An antibody Fv against an antibiotic biosynthesis monooxygenase

The target is an antibiotic biosynthesis monooxygenase from the Terrabacteria group. The site is a largely helical surface bordered by strands and loops.

Target sequence: MSEITVVATIHPKPGHADALIREMQANAANVHNEPGCLHYTYHRGIDDPDAIVVIERWASEAALQDHAAAPHMAAFSARAQEHRDAPADVVRYEMVPIDGDPAKSHF

Starting Fv: VH: EVQLQQFGAELVKPGASVKISCKASGYFVDYLNIDWVKQSHGKSLEWIGDINGYNGKAVYNQKFKGKATLTVDKSSSTAYMELRSLTSEDTAIYYCARRFHGAFLHWGQGTSVTVSS VL: DIVMTQSPSSLSVSAGEKVTMSCKSSQSLFDSKDNKNYLAWYQQKPGQPPKLLISGASTLESGVPDRFTGSGSGTDFTLTISSVQAEDLAVYYCQNSLDDESTFGAGTKLELK

The two are predicted to dock like this:
Amino acid sequence: MSEITVVATIHPKPGHADALIREMQANAANVHNEPGCLHYTYHRGIDDPDAIVVIERWASEAALQDHAAAPHMAAFSARAQEHRDAPADVVRYEMVPIDGDPAKSHF
Amino acid sequence: EVQLQQFGAELVKPGASVKISCKASGYFVDYLNIDWVKQSHGKSLEWIGDINGYNGKAVYNQKFKGKATLTVDKSSSTAYMELRSLTSEDTAIYYCARRFHGAFLHWGQGTSVTVSS
Amino acid sequence: DIVMTQSPSSLSVSAGEKVTMSCKSSQSLFDSKDNKNYLAWYQQKPGQPPKLLISGASTLESGVPDRFTGSGSGTDFTLTISSVQAEDLAVYYCQNSLDDESTFGAGTKLELK
């Protein structure tokens, strides 16, 4: 069973970043309640407020598949569609182990 | 909102091959597994295998290894199943489906394959 | 492989009656990591794909009438319809949803008298 790290790049329409972030925030509790969700945070660019990424950890491939299929994600997508230019770019990673301080080598 | 679209019926001869399709639409379809399920003559259901829509890696039920080949075309969000060396035992309705918590939440309408001499 | 055994193979009932059908697995479907029984129930009407009714042995799927109840644990599971309606006439399948190789029961056909 391998944990999966995901970095999702979000593409708001010009002028819609704030509205899109509000929809994302409204859905956050639903995602955090998913049994396989280990981490799920939103990040906005310091130098580009339209640069938005989601950083995620999932307990397994099955957990990520369940997230993608979840009814609350479908509902979120319907509400968010008017605020984005394109689907998210999703890239999956395996966390590389570090022999060091646990508090600094895992998130 | 996820939809799985399958078409039609196939009438084929023994020994031939057939390739059937499942087009997915909706949110996150490019990253999801697509499962295939066989139902013989209105009887019970058998899981054939699944394929990951992003990387094209397939997992098969041992019973169907050598019979079924799963592929995907990511650009069209379409999954395919090819059945080879057809016999009358392959006559069935073939569904594509998607899992949610291990269960099959979304189903295509099925493609009927009839193998007759 | 986990063998799924359904009984009875068919039921004939009057509208408004309560019906109960059984599904037994050859191995426990309980997963101790999340304390869930991975058993699903499906309804299939003629000419249609199966429709998921219940997941996790007892969780009713969205849009499914509350007259449907799933119960049981481990290896013994039950689907109950508290007051059968005409639209409930179908074949009902149970499924091992614990492992990837998912196995289904042979089905219980529900007919109206």
């Amino acid at each position: 069973m391998s944990e999966i790290t995901v970095v999702a790049t979000i593409h708001p329409k010009p002028g819609h970043a704030d509205a899109l972030i509000r929809e994302m925030q409204a859905n956050a509790a639903n995602v955090h309640n998913e049994p396989g969700c280990l981490h799920y945070t939103y990040h906005r660019g310091i130098d580009d407020p339209d640069a938005i990424v989601v950083i995620e950890r999932w307990a397994s491939e099955a957990a990520l598949q369940d997230h993608a299929a979840a009814p609350h994600m479908a509902a979120f997508s319907a509400r968010a569609q008017e605020h984005r230019d394109a689907p998210a770019d999703v890239v999956r990673y395996e966390m590389v182990p570090i022999d060091g301080d646990p508090a600094k080598s895992h998130f | 909102e996820v939809q799985l679209q399958q078409f039609g019926a196939e009438l084929v001869k023994p020994g031939a091959s057939v390739k059937i399709s499942c087009k997915a639409s909706g949110y996150f379809v490019d990253y999801l597994n697509i499962d295939w399920v066989k139902q013989s003559h209105g009887k019970s259901l058998e899981w054939i295998g699944d394929i990951n829509g992003y990387n094209g890696k397939a997992v098969y039920n041992q019973k169907f290894k050598g019979k079924a080949t799963l592929t995907v075309d990511k650009s069209s969000s379409t999954a395919y199943m090819e059945l080879r060396s057809l016999t009358s035992e392959d006559t069935a309705i073939y569904y594509c489906a998607r899992r949610f918590h291990g269960a099959f939440l979304h189903w295509g309408q099925g493609t009927s394959v009839t193998v007759s001499s | 492989d986990i063998v799924m055994t359904q009984s009875p193979s068919s039921l004939s009932v009057s509208a408004g009656e309560k019906v109960t059908m059984s599904c037994k697995s050859s191995q426990s479907l309980f997963d101790s990591k999340d304390n869930k029984n991975y058993l699903a129930w499906y309804q299939q009407k003629p000419g249609q794909p199966p429709k998921l009714l219940i997941s996790g042995a007892s969780t009713l799927e969205s849009g499914v009438p509350d007259r449907f109840t799933g119960s049981g644990s481990g290896t013994d599971f039950t689907l109950t319809i508290s007051s059968v309606q005409a639209e409930d006439l179908a074949v009902y399948y149970c499924q091992n949803s614990l492992d990837d190789e998912s196995t289904f029961g042979a089905g219980t056909k529900l007919e109206l008298k």

Binder residues carry H: for the heavy chain or L: for the light chain, and target residues have no prefix. Numbering is sequential along each chain. All structures and binding changes here are computed, and none has been checked by experiment. Each variant is made from the running best, initially the starting Fv, and replaces it only if predicted to bind better.

1. True or false: H:Leu105→Val strengthens binding to the target. Prediction: false; binding gets weaker. This CDR-H3 leucine only grazes Ala69, yet with valine the Fv cannot be placed reliably on the target. So light a contact hardly explains the loss, though the shorter, β-branched side chain may support the loop less well.

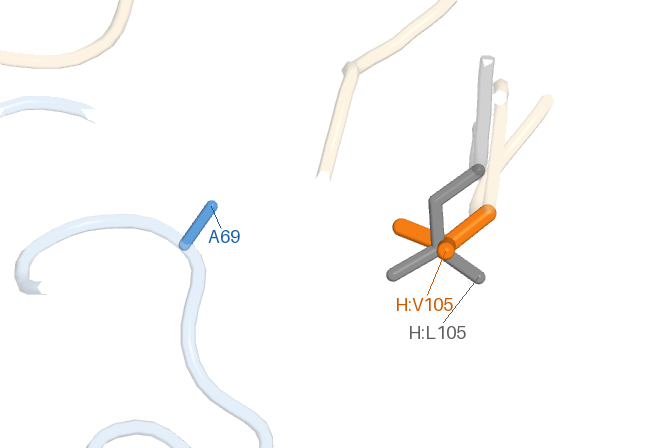
H:Leu105→Val near Ala69, with the old side chain gray, the new one orange and the target residue blue. These views use one predicted model apiece and draw its polar contacts as dashes; the text counts only contacts that most of the models share.

2. Suppose someone swaps in H:Tyr31→Ala. Is that an upgrade for binding? Prediction: no, more of a wash. In CDR-H1, the tyrosine lies against Val90 and hydrogen-bonds to that residue's backbone, while its own backbone bonds to Gln65. Alanine keeps only a faint touch on Gln65. Meanwhile H:Tyr54 settles against Arg92, which may offset the loss.

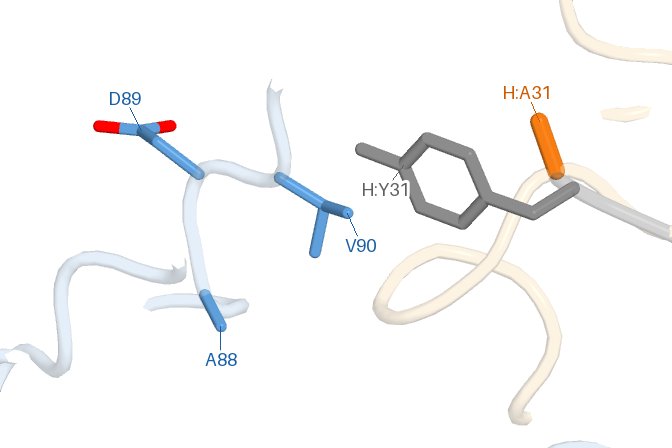
H:Tyr31→Ala beside the target's Ala88, Asp89 and Val90.

3. Suppose H:Arg99→Met is present. Does the Fv become a poorer binder? Prediction: yes, a poorer one. The CDR-H3 arginine merely brushes Ala69, and the methionine variant has no dependable bound structure. The contacts leave this unexplained; the charged group may matter within the antibody itself.

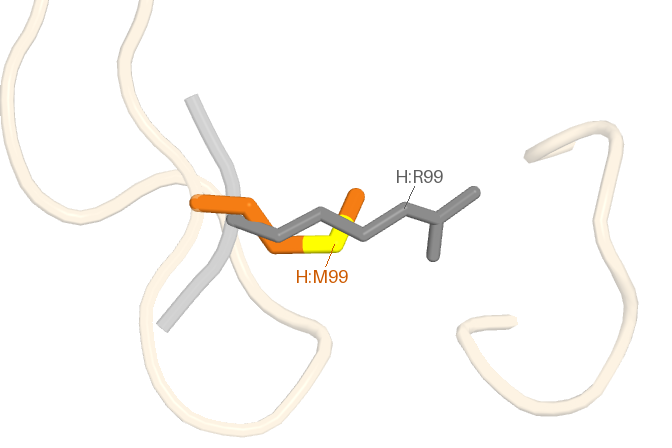
H:Arg99→Met, with no target residue near enough to draw.

4. Claim: the H:Tyr27→Lys variant and the running best bind about equally. True or false? Prediction: false; the variant binds worse. The CDR-H1 tyrosine rests against Met73, Ser77 and Arg84, whereas with lysine the binding arrangement is uncertain. A flexible, positive side chain is plausibly a poor substitute for a ring between a methionine and an arginine.

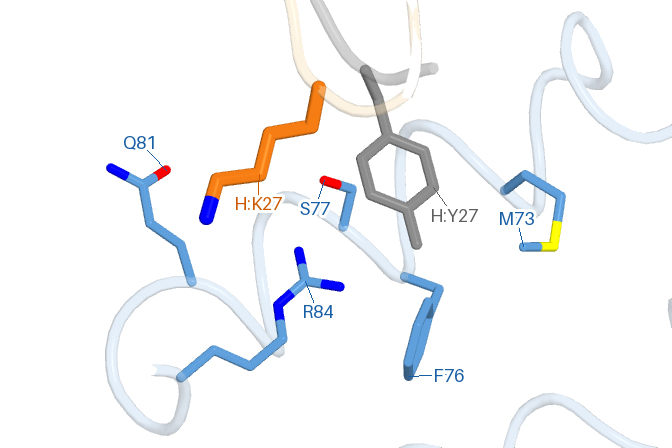
H:Tyr27→Lys among the target's Met73, Phe76, Ser77, Gln81 and Arg84.

5. What is your verdict on H:Tyr54→Phe: a help, a hindrance, or neither for binding? Prediction: a help. The CDR-H2 tyrosine only skims Val90 and Arg92, while phenylalanine sits firmly against both and reaches Leu64. Without a hydroxyl that needs water or a bonding partner, the ring probably settles more easily into this largely nonpolar patch. The variant becomes the running best.

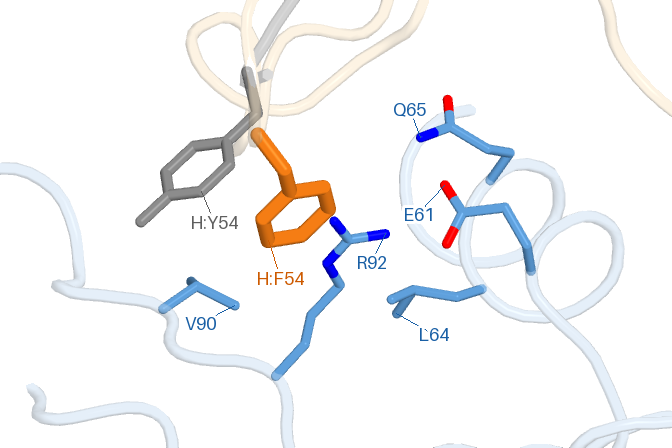
H:Tyr54→Phe facing the target's Leu64, Val90 and Arg92.

6. Does H:Phe28→Pro together with H:Asn55→Ile compromise recognition of the target? Prediction: yes, severely. In the running best, H:Phe28 of CDR-H1 contacts Ala68 and Val90, and H:Asn55 of CDR-H2 just reaches Arg92. The variant yields no trustworthy placement. Proline removes an aromatic ring and restricts the backbone, while isoleucine puts hydrocarbon beside a charge, so either could be responsible.

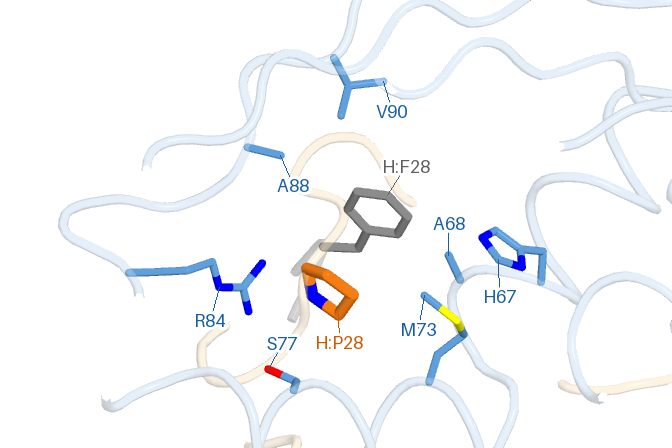
H:Phe28→Pro amid target residues including His67, Ala68, Met73 and Val90.

7. True or false: H:Phe28→Trp with H:Phe100→Tyr strengthens binding. Prediction: true, binding improves. The larger tryptophan keeps Ala68 and Val90 and adds Leu64 and His67. In CDR-H3, tyrosine covers Asp66, Ala69, Ala70 and Pro71 just as phenylalanine does. Broader aromatic coverage may explain the gain, but neither mutation is tested alone. Both pass into the running best.

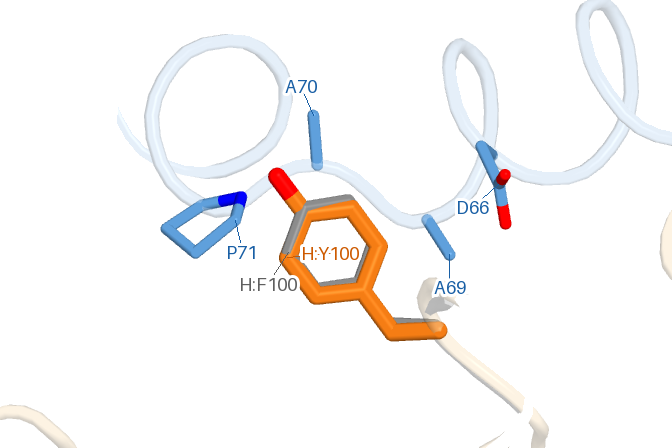
H:Phe100→Tyr against the target's Asp66, Ala69, Ala70 and Pro71.

8. Suppose someone swaps in H:Phe54→Tyr and H:Tyr100→Leu. Is that an upgrade? Prediction: no, a steep downgrade. One mutation restores the hydroxyl beside Leu64, Val90 and Arg92, and the other removes the ring spanning Asp66 and Ala69 to Pro71. No reliable complex emerges. Variant 5 suggests that the hydroxyl costs something, but the leucine's share is unknown.

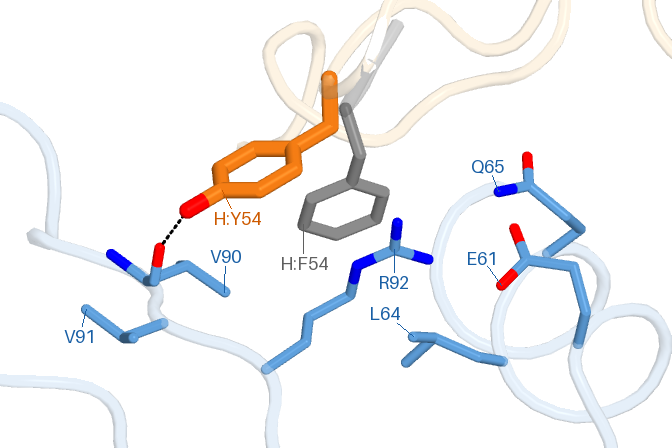
H:Phe54→Tyr near the target's Leu64, Val90 and Arg92.

9. Suppose H:His101→Gln is present. Does the Fv become a poorer binder? Prediction: no, about as good as before. The CDR-H3 histidine leans on Asp66 and hydrogen-bonds to it through both side chain and backbone. Glutamine retains only the backbone bond, which suggests that the histidine ring adds little on balance. The running best keeps histidine.

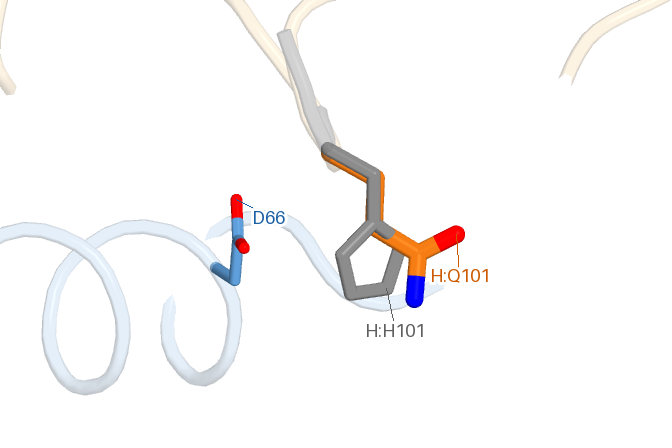
H:His101→Gln next to the target's Asp66.

10. Claim: the H:Arg98→Gly variant and the running best bind about equally. True or false? Prediction: false; the variant binds worse. The CDR-H3 arginine lies against Ala69, while glycine makes no lasting contact. Neighbours adjust: H:Leu32 meets Ala69, H:Leu105 meets Pro71, and H:His106 bonds to the Ala69 backbone. However, H:Asn33 loses a hydrogen bond to Gln65, so the arginine may help organize the surrounding loops.

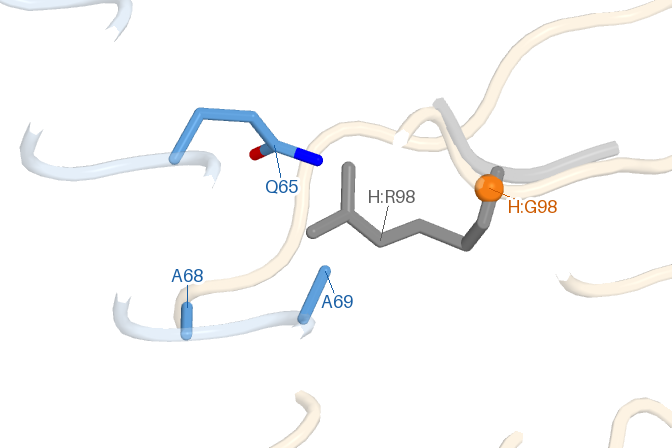
H:Arg98→Gly beside the target's Gln65, Ala68 and Ala69.

11. What is your verdict on H:Tyr31→Phe with H:Asn55→Ile: a help, a hindrance, or neither? Prediction: a major hindrance. Phenylalanine contacts Ala68, giving up the tyrosine's hydrogen bonds to Gln65 and the Val90 backbone. The Fv shifts, and H:Trp28 leaves Val90 for Arg84 and Pro87. Isoleucine, like asparagine, only brushes Arg92. The missing hydroxyl may matter, but alanine is tolerated in variant 2, and the isoleucine also appears in variant 6, so the blame cannot be assigned.

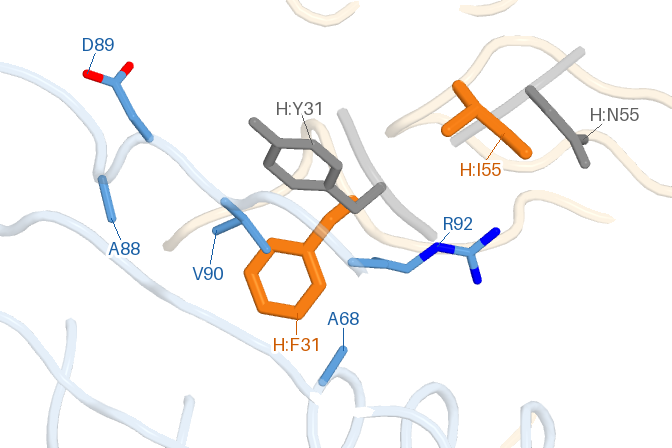
H:Tyr31→Phe and H:Asn55→Ile with the target's Ala68, Ala88, Asp89, Val90 and Arg92.

12. Does H:Phe54→Tyr together with H:His101→Lys compromise recognition? Prediction: yes, badly. Tyrosine keeps Arg92 but loses Leu64 and Val90, again suggesting that this patch disfavors a hydroxyl. Lysine holds only the backbone bond to Asp66 and forms no salt bridge despite their opposite charges. H:Asn33 also loses a hydrogen bond to Gln65. Both mutations may contribute.

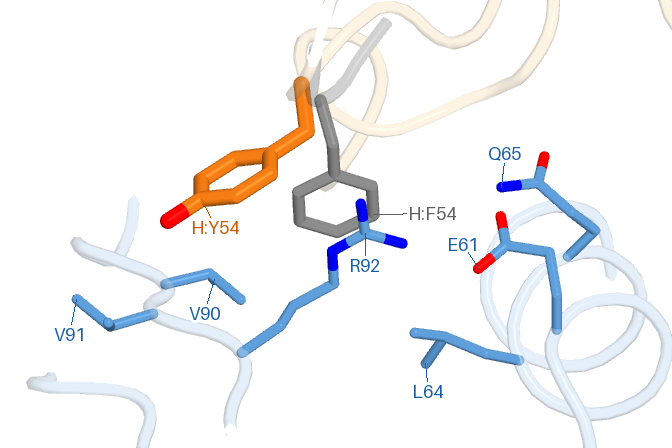
H:Phe54→Tyr among target residues including Leu64, Gln65, Val90 and Arg92.

13. True or false: H:Asn52→Phe strengthens binding. Prediction: false; binding gets much weaker. The CDR-H2 asparagine hydrogen-bonds to Glu61. Phenylalanine cannot, and instead presses against Leu64, Gln65 and Arg92 as the Fv moves. H:Trp28 trades Val90 for Ala86 and Pro87, H:Tyr27 leaves Met73, and H:Tyr31 loses its backbone bond to Gln65. The ring seems too bulky for this polar spot, and a new salt bridge from H:Asp30 to Arg84 does not make up for it.

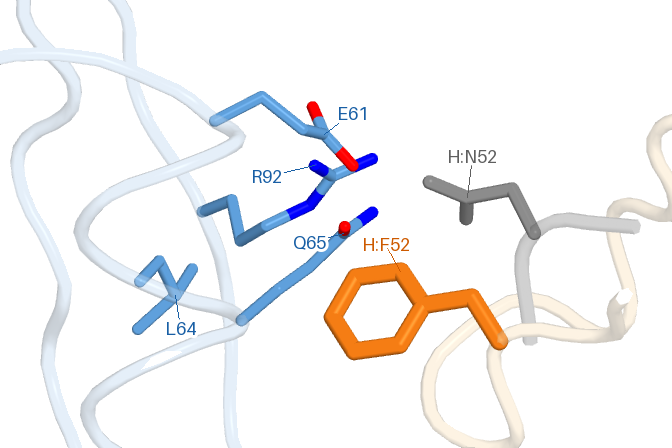
H:Asn52→Phe facing the target's Glu61, Leu64, Gln65 and Arg92.

14. Suppose someone swaps in H:Tyr31→Met. Is that an upgrade? Prediction: no, a downgrade. Methionine preserves the backbone bond to Gln65 and still touches Val90, but the hydrogen bond to the Val90 backbone disappears, as does one from H:Asn33 to Gln65. These losses may explain the drop. Since alanine is tolerated in the starting Fv, the tyrosine's value seems to depend on its replacement and its surroundings.

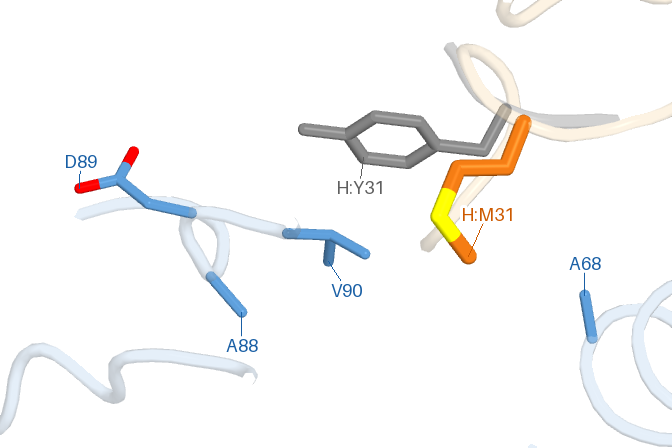
H:Tyr31→Met near the target's Ala68, Ala88, Asp89 and Val90.

15. Suppose H:Asn55→Gln is present. Does the Fv become a poorer binder? Prediction: yes, a poorer one. Both amides make only glancing contact with Arg92. The differences lie in CDR-H1, where H:Tyr27 leaves Met73 and H:Tyr31 loses its bond to the Val90 backbone. Asparagine may therefore act through loop shape, which would also fit both variants with isoleucine here.

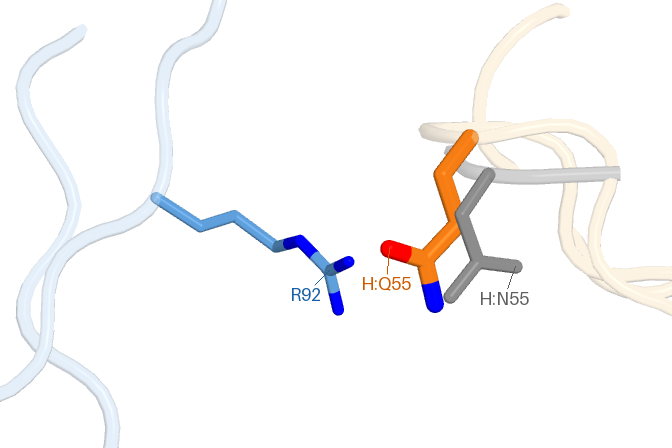
H:Asn55→Gln beside the target's Arg92.

16. Claim: the H:Val29→Tyr variant and the running best bind about equally. True or false? Prediction: false; the variant binds far better. The CDR-H1 valine has no persistent contact, whereas tyrosine nestles among His67, Ala68, Met73 and Val90 and hydrogen-bonds to His67. The Fv repositions: H:Trp28 moves from Val90 to Leu20 and Met73, H:Tyr27 releases Met73 and Ser77, and the H:Gly26 backbone bonds to Ser77. The gain probably comes from neighbouring rings covering more nonpolar surface together. This variant becomes the running best.

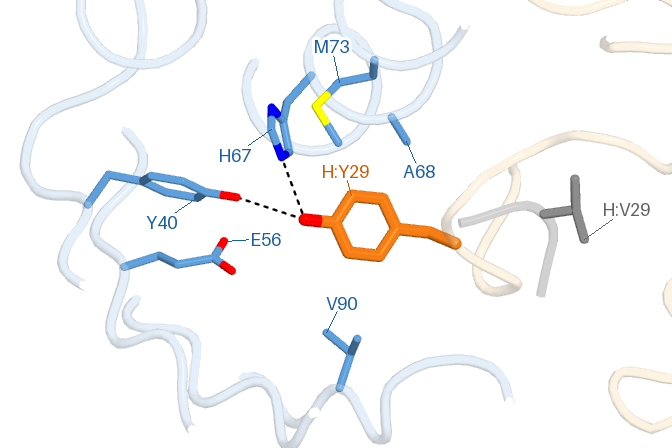
H:Val29→Tyr near the target's His67, Ala68, Met73 and Val90, with the old binder overlaid on the new pose.

17. What is your verdict on H:Leu32→Ala: a help, a hindrance, or neither? Prediction: neither, really. This CDR-H1 leucine skims Gln65 and Ala68, and alanine skims only Gln65. H:Tyr29 picks up Ala88 while losing Ala68 and its hydrogen bond to His67, which suggests that this bond is not the main source of the tyrosine's benefit. The running best keeps leucine.

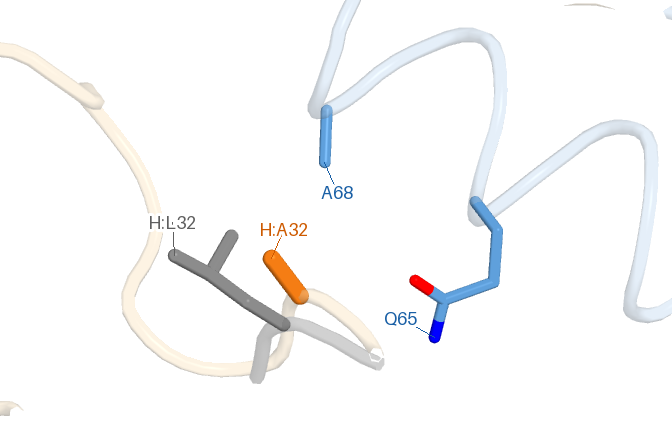
H:Leu32→Ala next to the target's Gln65 and Ala68.

18. Does L:Leu98→Asp compromise recognition of the target? Prediction: no, recognition is essentially unaffected. Neither side chain at this CDR-L3 position stays in touch with the target, so the new charge is probably too distant to matter. The mutation is not carried forward.

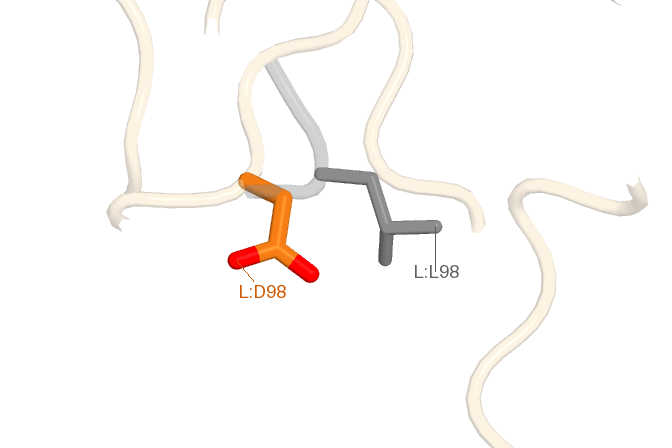
L:Leu98→Asp, with no target residue near enough to draw.

The best design overall is variant 16, which carries H:Phe28→Trp, H:Val29→Tyr, H:Tyr54→Phe and H:Phe100→Tyr. It is predicted to bind far better than the starting Fv, and its interface is modelled with confidence.

Final Fv: VH: EVQLQQFGAELVKPGASVKISCKASGYWYDYLNIDWVKQSHGKSLEWIGDINGFNGKAVYNQKFKGKATLTVDKSSSTAYMELRSLTSEDTAIYYCARRYHGAFLHWGQGTSVTVSS VL: DIVMTQSPSSLSVSAGEKVTMSCKSSQSLFDSKDNKNYLAWYQQKPGQPPKLLISGASTLESGVPDRFTGSGSGTDFTLTISSVQAEDLAVYYCQNSLDDESTFGAGTKLELK

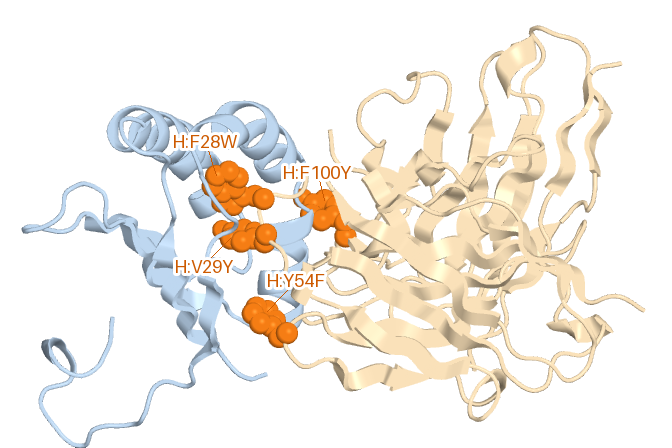
The whole final complex, with the target pale blue, the binder pale orange and the side chains that differ from the start as orange spheres.

Against this target, the predictions favor a heavy-chain interface built on aromatic rings. The clearest cases are tyrosine at H:29, among His67, Ala68, Met73 and Val90, and phenylalanine at H:54, against Leu64, Val90 and Arg92. Tryptophan at H:28 reaches Leu20 and the stretch from Met73 to Arg84, and tyrosine at H:100 covers Asp66 and Ala69 to Pro71, although these mutations are favored only as a pair.

Around the rings, the predictions favor keeping the polar residues: H:Tyr31, H:Asn33 and H:Arg98 hydrogen-bonding to Gln65, and compact asparagines at H:52 and H:55. H:101 bonds to Asp66 through its backbone and accepts histidine or glutamine, while H:32 tolerates alanine and L:98 aspartate. The predictions disfavor a hydroxyl on the H:54 ring, a bulky ring at H:52, lysine at H:27, methionine at H:31 and glycine at H:98. They also favor leaving H:Arg99 and H:Leu105 alone, since a residue that scarcely meets the target is not necessarily free to change.